# A nanobody against a Vibrio type III secretion protein

A lone tryptophan is the most distinctive residue of this helical site on a type III secretion protein from Vibrio caribbeanicus. The binder is a nanobody.

Target sequence, possibly a single domain: MLSDQESPLIRQLLALRKRKEERIQSQLNELRRQKVQCRQEKQRAYESWLESRTRLEETTLPSETLDRACLNRLLAAKHQLYVDERAKAALVDEWQSRIENLAQAQHELREEQASLIRGQEKLKEVLNDN

Starting nanobody: QVQLQESGGGLVQAGGSLRLSCAASGTISGANSTGWYRQAPGKERELVAGISFSGRTNYADSVKGRFTISRDNAKNTVYLQMNSLKPEDTAVYYCAVPYILSSDGGDGADYWGQGTQVTVSS

Backbone model:
Amino acid sequence: MLSDQESPLIRQLLALRKRKEERIQSQLNELRRQKVQCRQEKQRAYESWLESRTRLEETTLPSETLDRACLNRLLAAKHQLYVDERAKAALVDEWQSRIENLAQAQHELREEQASLIRGQEKLKEVLNDN
Amino acid sequence: QVQLQESGGGLVQAGGSLRLSCAASGTISGANSTGWYRQAPGKERELVAGISFSGRTNYADSVKGRFTISRDNAKNTVYLQMNSLKPEDTAVYYCAVPYILSSDGGDGADYWGQGTQVTVSS
Repeated sequence: MLSDQESPLIRQLLALRKRKEERIQSQLNELRRQKVQCRQEKQRAYESWLESRTRLEETTLPSETLDRACLNRLLAAKHQLYVDERAKAALVDEWQSRIENLAQAQHELREEQASLIRGQEKLKEVLNDN
Repeated sequence: QVQLQESGGGLVQAGGSLRLSCAASGTISGANSTGWYRQAPGKERELVAGISFSGRTNYADSVKGRFTISRDNAKNTVYLQMNSLKPEDTAVYYCAVPYILSSDGGDGADYWGQGTQVTVSS
């Protein structure tokens, strides 16, 4: 049986916890938006990698002997294509890592939200018994 | 839809070798990390090896030095070369592509193959 002073205090607690729940939901929504952006950037990085892979595969060294200067220029050009391909592959990995970090942050917030909701349900039961 | 198909499992004597393959099909791009997992009877599923899109690898301590993960992006296939097999390596082996996001940024879904049995006799 709640006193006249206890019921208003429980209602104040529910209001504070409701505002905290709303902030958590806003944070979850922002993380979702960031994951969408990261997915789009990962796709763009993947498409850029495909282009670099095609250029590397299309660049072949002749089987016949070339003069030294010509061979050195061809080897340098192929090396640069390889460096570019490796850099673009690493960028795909970076975007994937950002997505995974955002997913972990969401998981932690959802755990906090679930705990908060259970606590609010208990407080509402105390009020309804009046 | 993403589909993963494992192959290469079987029965082998201790000390032997097997090579598992995981071919991805459907709408999966080659941009995903891929992992091999195993589950022995009565045990939890555990990570065996993983490979990133750029080819960076990681291994469970129990298989380091004996197993090698690799990928062929042209075939959209990931391999697990298993050497010096021991009876404790006996398990169902699964390939998985973790954390595929939905287009709206919701929870990602893991995709798993059906599994392939590896049995190592002593």

All structures and outcomes here are a model's in silico predictions, not measurements. Numbering runs sequentially along each chain, without an antibody scheme. Each variant mutates the nanobody and is compared with the working design, the best so far.

## Variant 1

Phenylalanine in place of Ser29, asparagine in place of Ser54 and serine in place of Gly105 give a poorer predicted binder. Asn54, in CDR2, still hydrogen-bonds to target Arg86, but keeps only the backbone bond to target Asp93. Positions 29 and 105 lose their faint contacts, the nanobody shifts, and its Tyr99 leaves target Glu100.

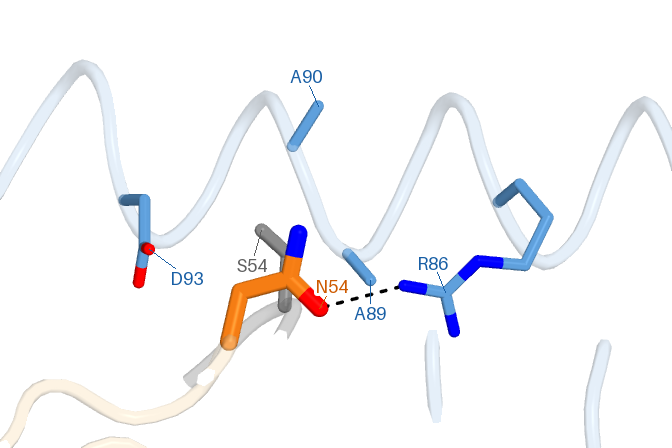
Asparagine in place of Ser54 near target Arg86 and Asp93, with old side chains gray, new ones orange and target residues blue. Here and below, any dashes link polar atoms that lie close in one sampled model; some don't hold up in repeat predictions, and the text doesn't count them.

## Variant 2

With threonine in place of Ser52, asparagine in place of Ser54 and phenylalanine in place of Leu101, the nanobody is expected to be a much weaker binder. The model cannot place it reliably. Both original serines hydrogen-bond to target Asp93, so crowding there is possible, but no mutation is isolated.

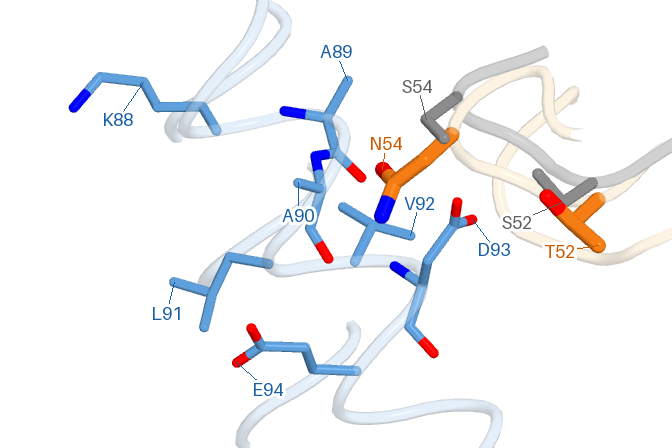
Thr52 and Asn54 near target Ala89 and Asp93, overlaid on the earlier pose.

## Variant 3

Alanine in place of Gly30, tryptophan in place of Phe53 and aspartate in place of Tyr99 come out far behind in the prediction. No dependable complex emerges. The original Phe53 nestles against target Tyr46, Trp49, Ala89 and Val92, a hydrophobic patch that may not accommodate a larger ring.

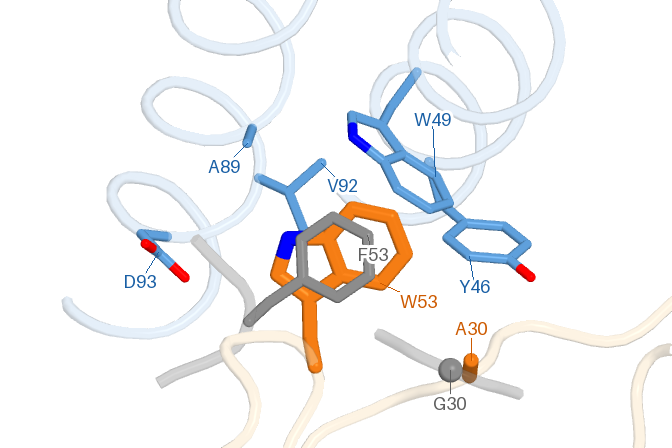
Trp53 and Ala30, with target Tyr46, Trp49 and Val92.

## Variant 4

The mutations are tryptophan in place of Phe53, proline in place of Ser103 and alanine in place of Asp107, and the predicted effect is strongly negative. Placement is uncertain. Besides enlarging residue 53, this variant constrains the CDR3 backbone and removes the acid that pairs with target Arg110.

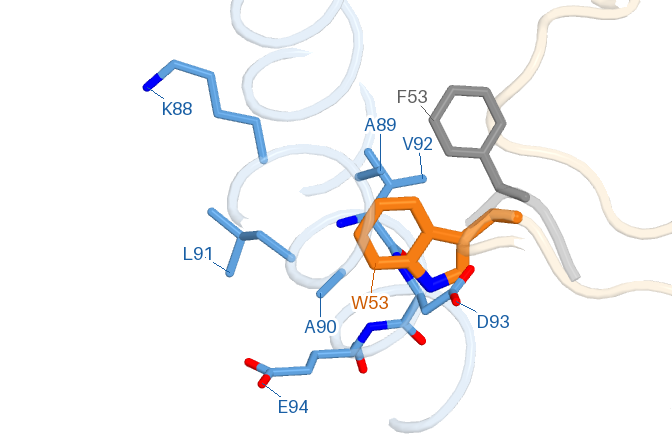
Trp53 near target Ala89, Val92 and Asp93, overlaid on the earlier pose.

## Variant 5

Lysine in place of Phe53, phenylalanine in place of Tyr99 and threonine in place of Leu101 make the nanobody far less likely to bind, by the model. Its position is unresolved. Lysine plausibly suits the hydrophobic patch poorly, while threonine has less reach than leucine, which rests against target Lys35, Arg39 and Ile99.

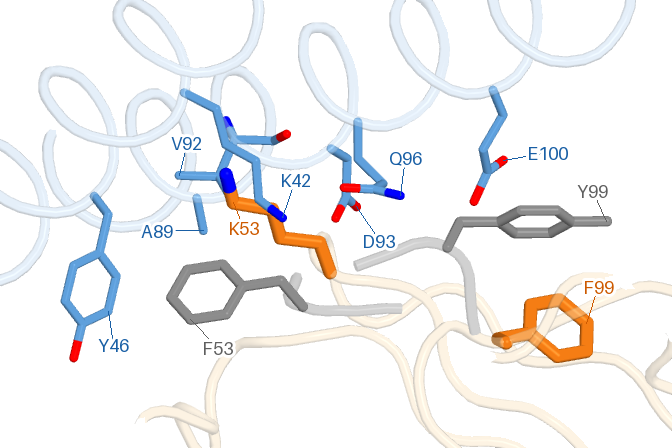
Lys53 and Phe99, with target Tyr46, Val92 and Glu100, overlaid on the earlier pose.

## Variant 6

Aspartate in place of Ser29, phenylalanine in place of Leu101 and proline in place of Gly105 leave predicted binding essentially unchanged. Of leucine's partners, Phe101 keeps only target Arg39. Asp29 grazes target Gln43, and Pro105 makes no lasting contact. Leucine's exact fit seems dispensable, although the starting design stays.

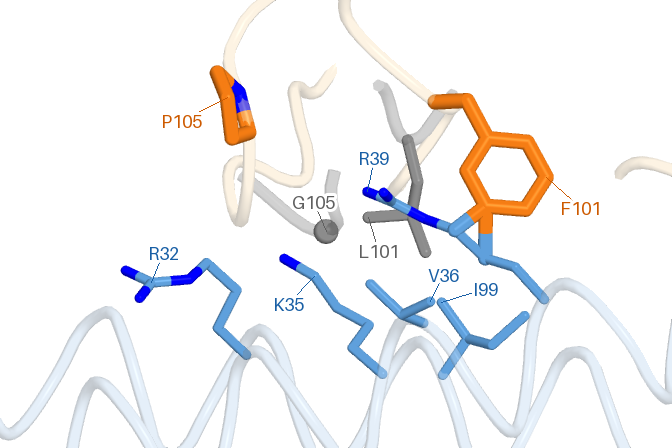
Phe101 and Pro105, with target Lys35, Arg39 and Ile99.

## Variant 7

A variant with valine in place of Gly30, isoleucine in place of Gly105 and tyrosine in place of Asp107 comes out behind in the prediction. Residue 107 trades its salt bridge to target Arg110 for contact with target His107, while Val30 and Ile105 offer little. The nanobody shifts, pulling its Ala31 from target Lys42 and Tyr46, and its Tyr99 from target Glu100.

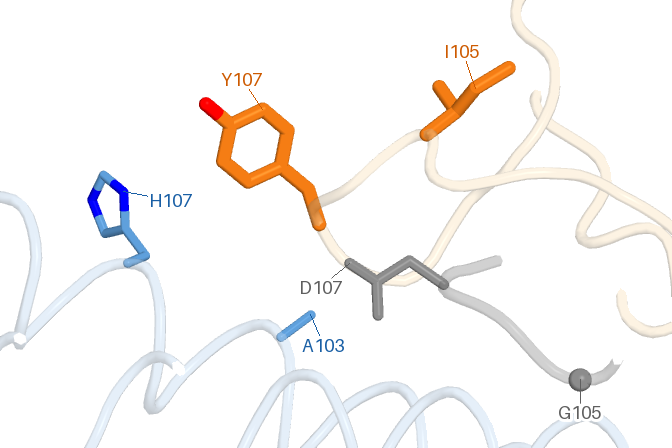
Tyr107 and Ile105, with target Ala103 and His107 and the old binder overlaid on the new pose.

## Variant 8

Arginine in place of Gly30, asparagine in place of Ser33 and glutamate in place of Leu101 give a better predicted binder. Glu101 gives up target Lys35 and Ile99 but stays against Arg39 and forms a salt bridge with Lys42. In CDR1, Asn33 gains a hydrogen bond to target Glu100, which the nanobody's Tyr99 leaves, and Arg30 only brushes target Tyr46. The new polar pairings probably explain the gain, though their shares are unknown. This becomes the working design.

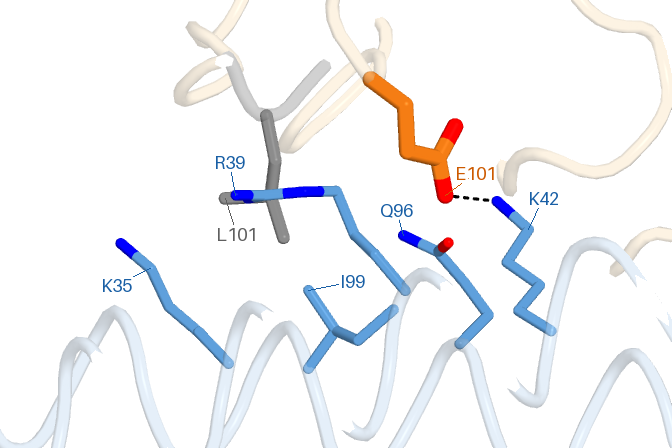
Glutamate in place of Leu101, with target Lys35, Arg39 and Lys42.

## Variant 9

For serine in place of Ala31, tryptophan in place of Gly105 and tryptophan in place of Asp107, the predicted effect is strongly negative. The model settles on no arrangement. In the working design, Ala31 touches target Tyr46 and Asp107 now pairs with target Arg39. Losing that charge while adding bulky rings may be costly.

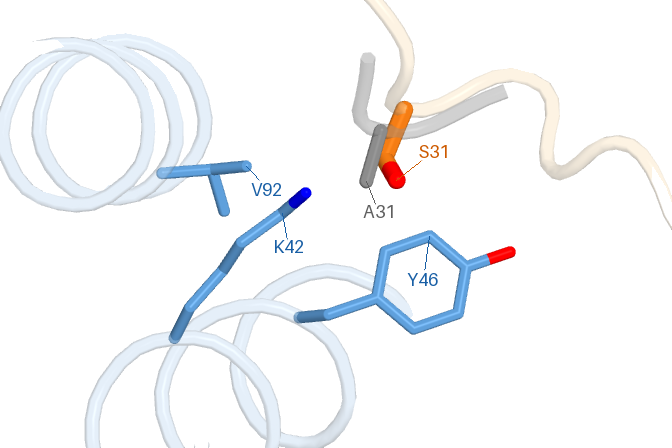
Ser31 near target Lys42 and Tyr46, overlaid on the earlier pose.

## Variant 10

Phenylalanine in place of Tyr99, glutamine in place of Glu101 and leucine in place of Gly105 yield a much poorer predicted binder. No trustworthy geometry results. Phenylalanine lacks the hydroxyl with which Tyr99 may make its current hydrogen bond to target Arg39, and neutral glutamine cannot form a salt bridge with target Lys42.

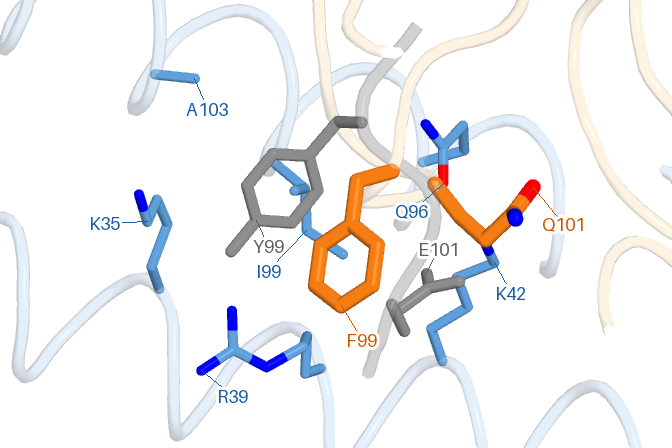
Phe99 and Gln101 near target Arg39 and Lys42, overlaid on the earlier pose.

## Variant 11

With lysine in place of Asn33, phenylalanine in place of Ser54 and glutamate in place of Asp107, the design falls far behind in the prediction. Lys33 loses the bond to target Glu100, and Glu107 switches from target Arg39 to Arg110. Phe54 abandons the hydrogen bonds to target Asp93 and enters the hydrophobic patch, apparently competing with Phe53. Both Phe53 and Ala31 lose target Tyr46, and the nanobody's Asn32 loses target Lys42.

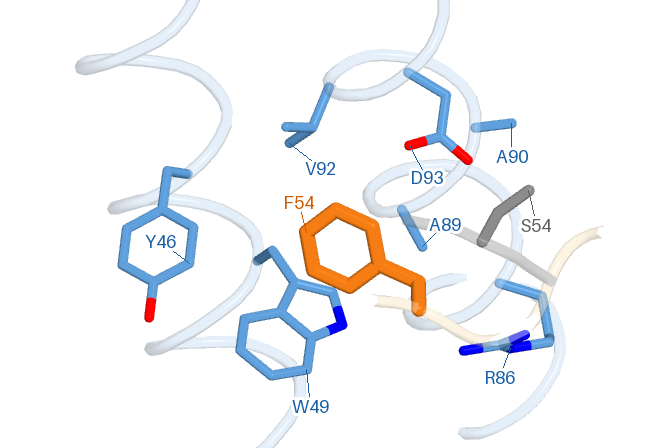
Phenylalanine in place of Ser54, with target Tyr46, Trp49 and Asp93.

## Variant 12

Threonine in place of Ser52, asparagine in place of Arg56 and glutamate in place of Tyr99 are expected to make a stronger binder. Where tyrosine offered packing and hydrogen bonding, Glu99 forms salt bridges with target Lys35 and Arg39. It also makes backbone hydrogen bonds with target Arg39 and Gln96 and lies along Ile99, Glu100 and Ala103. Thr52 keeps the bond to target Asp93 and adds packing, while Asn56 remains peripheral. Charge matching is a plausible explanation, and all three mutations join the working design.

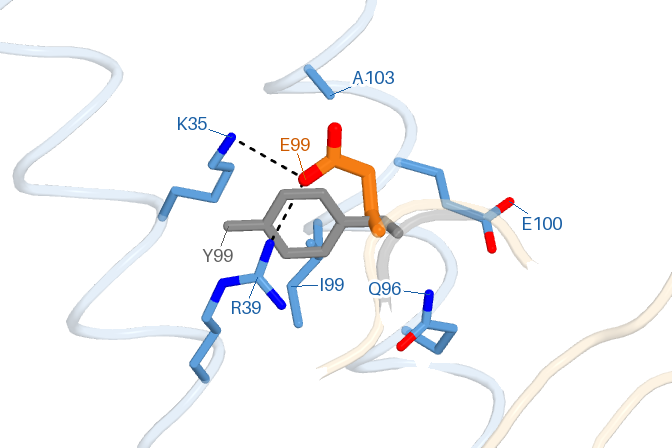
Glutamate in place of Tyr99, with target Lys35, Arg39 and Gln96.

## Variant 13

Phenylalanine in place of Arg30, phenylalanine in place of Glu99 and leucine in place of Glu101 leave the nanobody far less likely to bind, by the model. Both glutamates' salt bridges vanish. Phe99 keeps only target Ala103, Phe30 finds no steady partner, and the nanobody's Pro98 loses target Gln96 and Glu100. Leu101 regains its original packing, which apparently cannot compensate.

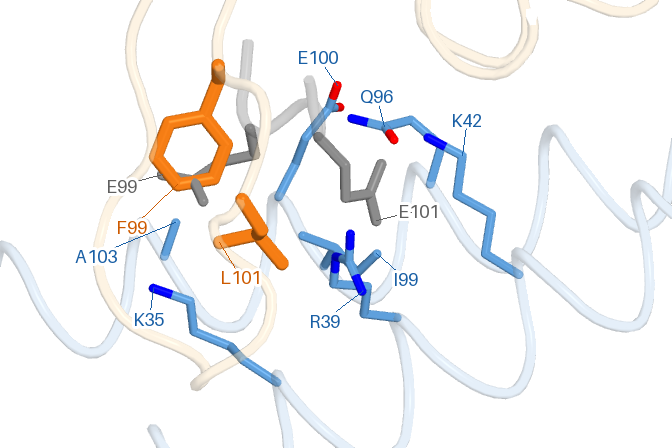
Phe99 and Leu101, with target Lys35, Arg39, Lys42 and Ala103.

## Variant 14

Tyrosine in place of Phe53, lysine in place of Pro98 and tryptophan in place of Glu99 produce a far poorer predicted binder. Its placement is unreliable, so any explanation is tentative. The mutations add a hydroxyl at the hydrophobic patch, and put positive charge and bulk into a loop facing target Lys35 and Arg39.

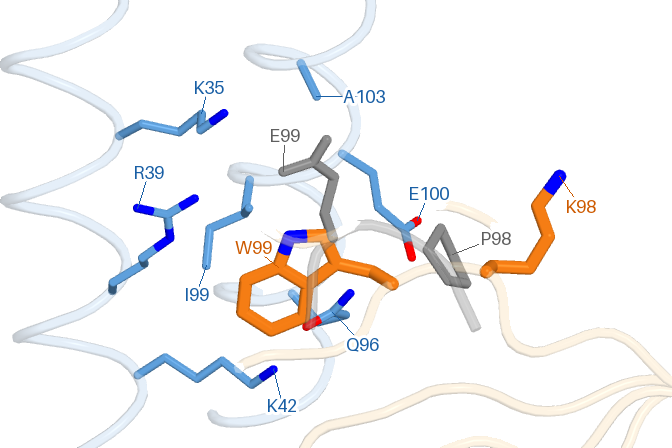
Trp99 and Lys98, with target Lys35, Arg39 and Gln96.

## Variant 15

With serine in place of Ala31, aspartate in place of Glu99 and aspartate in place of Glu101, the predicted effect is negative. Ser31 retains target Lys42 and Tyr46, but the aspartates lose the salt bridges and merely skim target Lys35 and Arg39. The nanobody's Ser102 gains a backbone bond to Arg39, while Pro98 loses its contacts. Aspartate has glutamate's charge but is one carbon shorter, suggesting that reach matters.

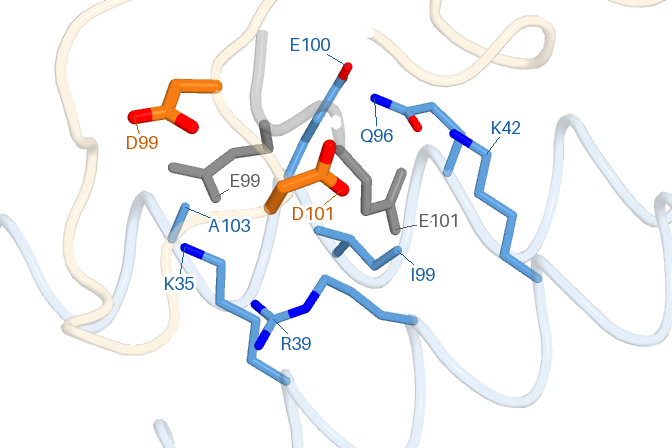
Asp99 and Asp101, with target Lys35, Arg39 and Lys42.

## What the target wants

Variant 12, which carries the mutations of variant 8, is the best overall. It comes out far ahead of the start in the prediction, with a confidently modelled interface.

Final nanobody: QVQLQESGGGLVQAGGSLRLSCAASGTISRANNTGWYRQAPGKERELVAGITFSGNTNYADSVKGRFTISRDNAKNTVYLQMNSLKPEDTAVYYCAVPEIESSDGGDGADYWGQGTQVTVSS

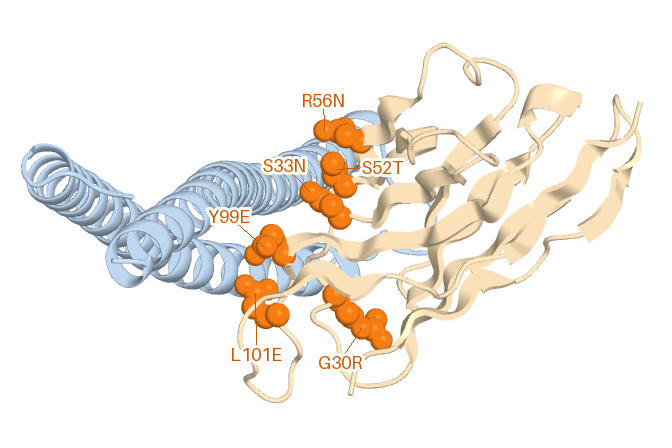
The final complex, with the target pale blue, the binder pale orange and side chains that differ from the start as orange spheres.

The predictions favor glutamates at CDR3 positions 99 and 101, long enough to reach the target's basic Lys35, Arg39 and Lys42. In CDR2, they favor phenylalanine at 53 against target Tyr46, Trp49, Ala89 and Val92, flanked by small hydroxyl-bearing residues, Thr52 and Ser54, that bond to target Asp93. The nanobody's Ala31 holds target Lys42 and Tyr46, while Asn33 and Pro98 engage target Glu100.

Because mutations always come in groups, these preferences are inferences. The predictions argue against replacing Phe53, enlarging Ser54, and shortening or neutralizing the paired glutamates.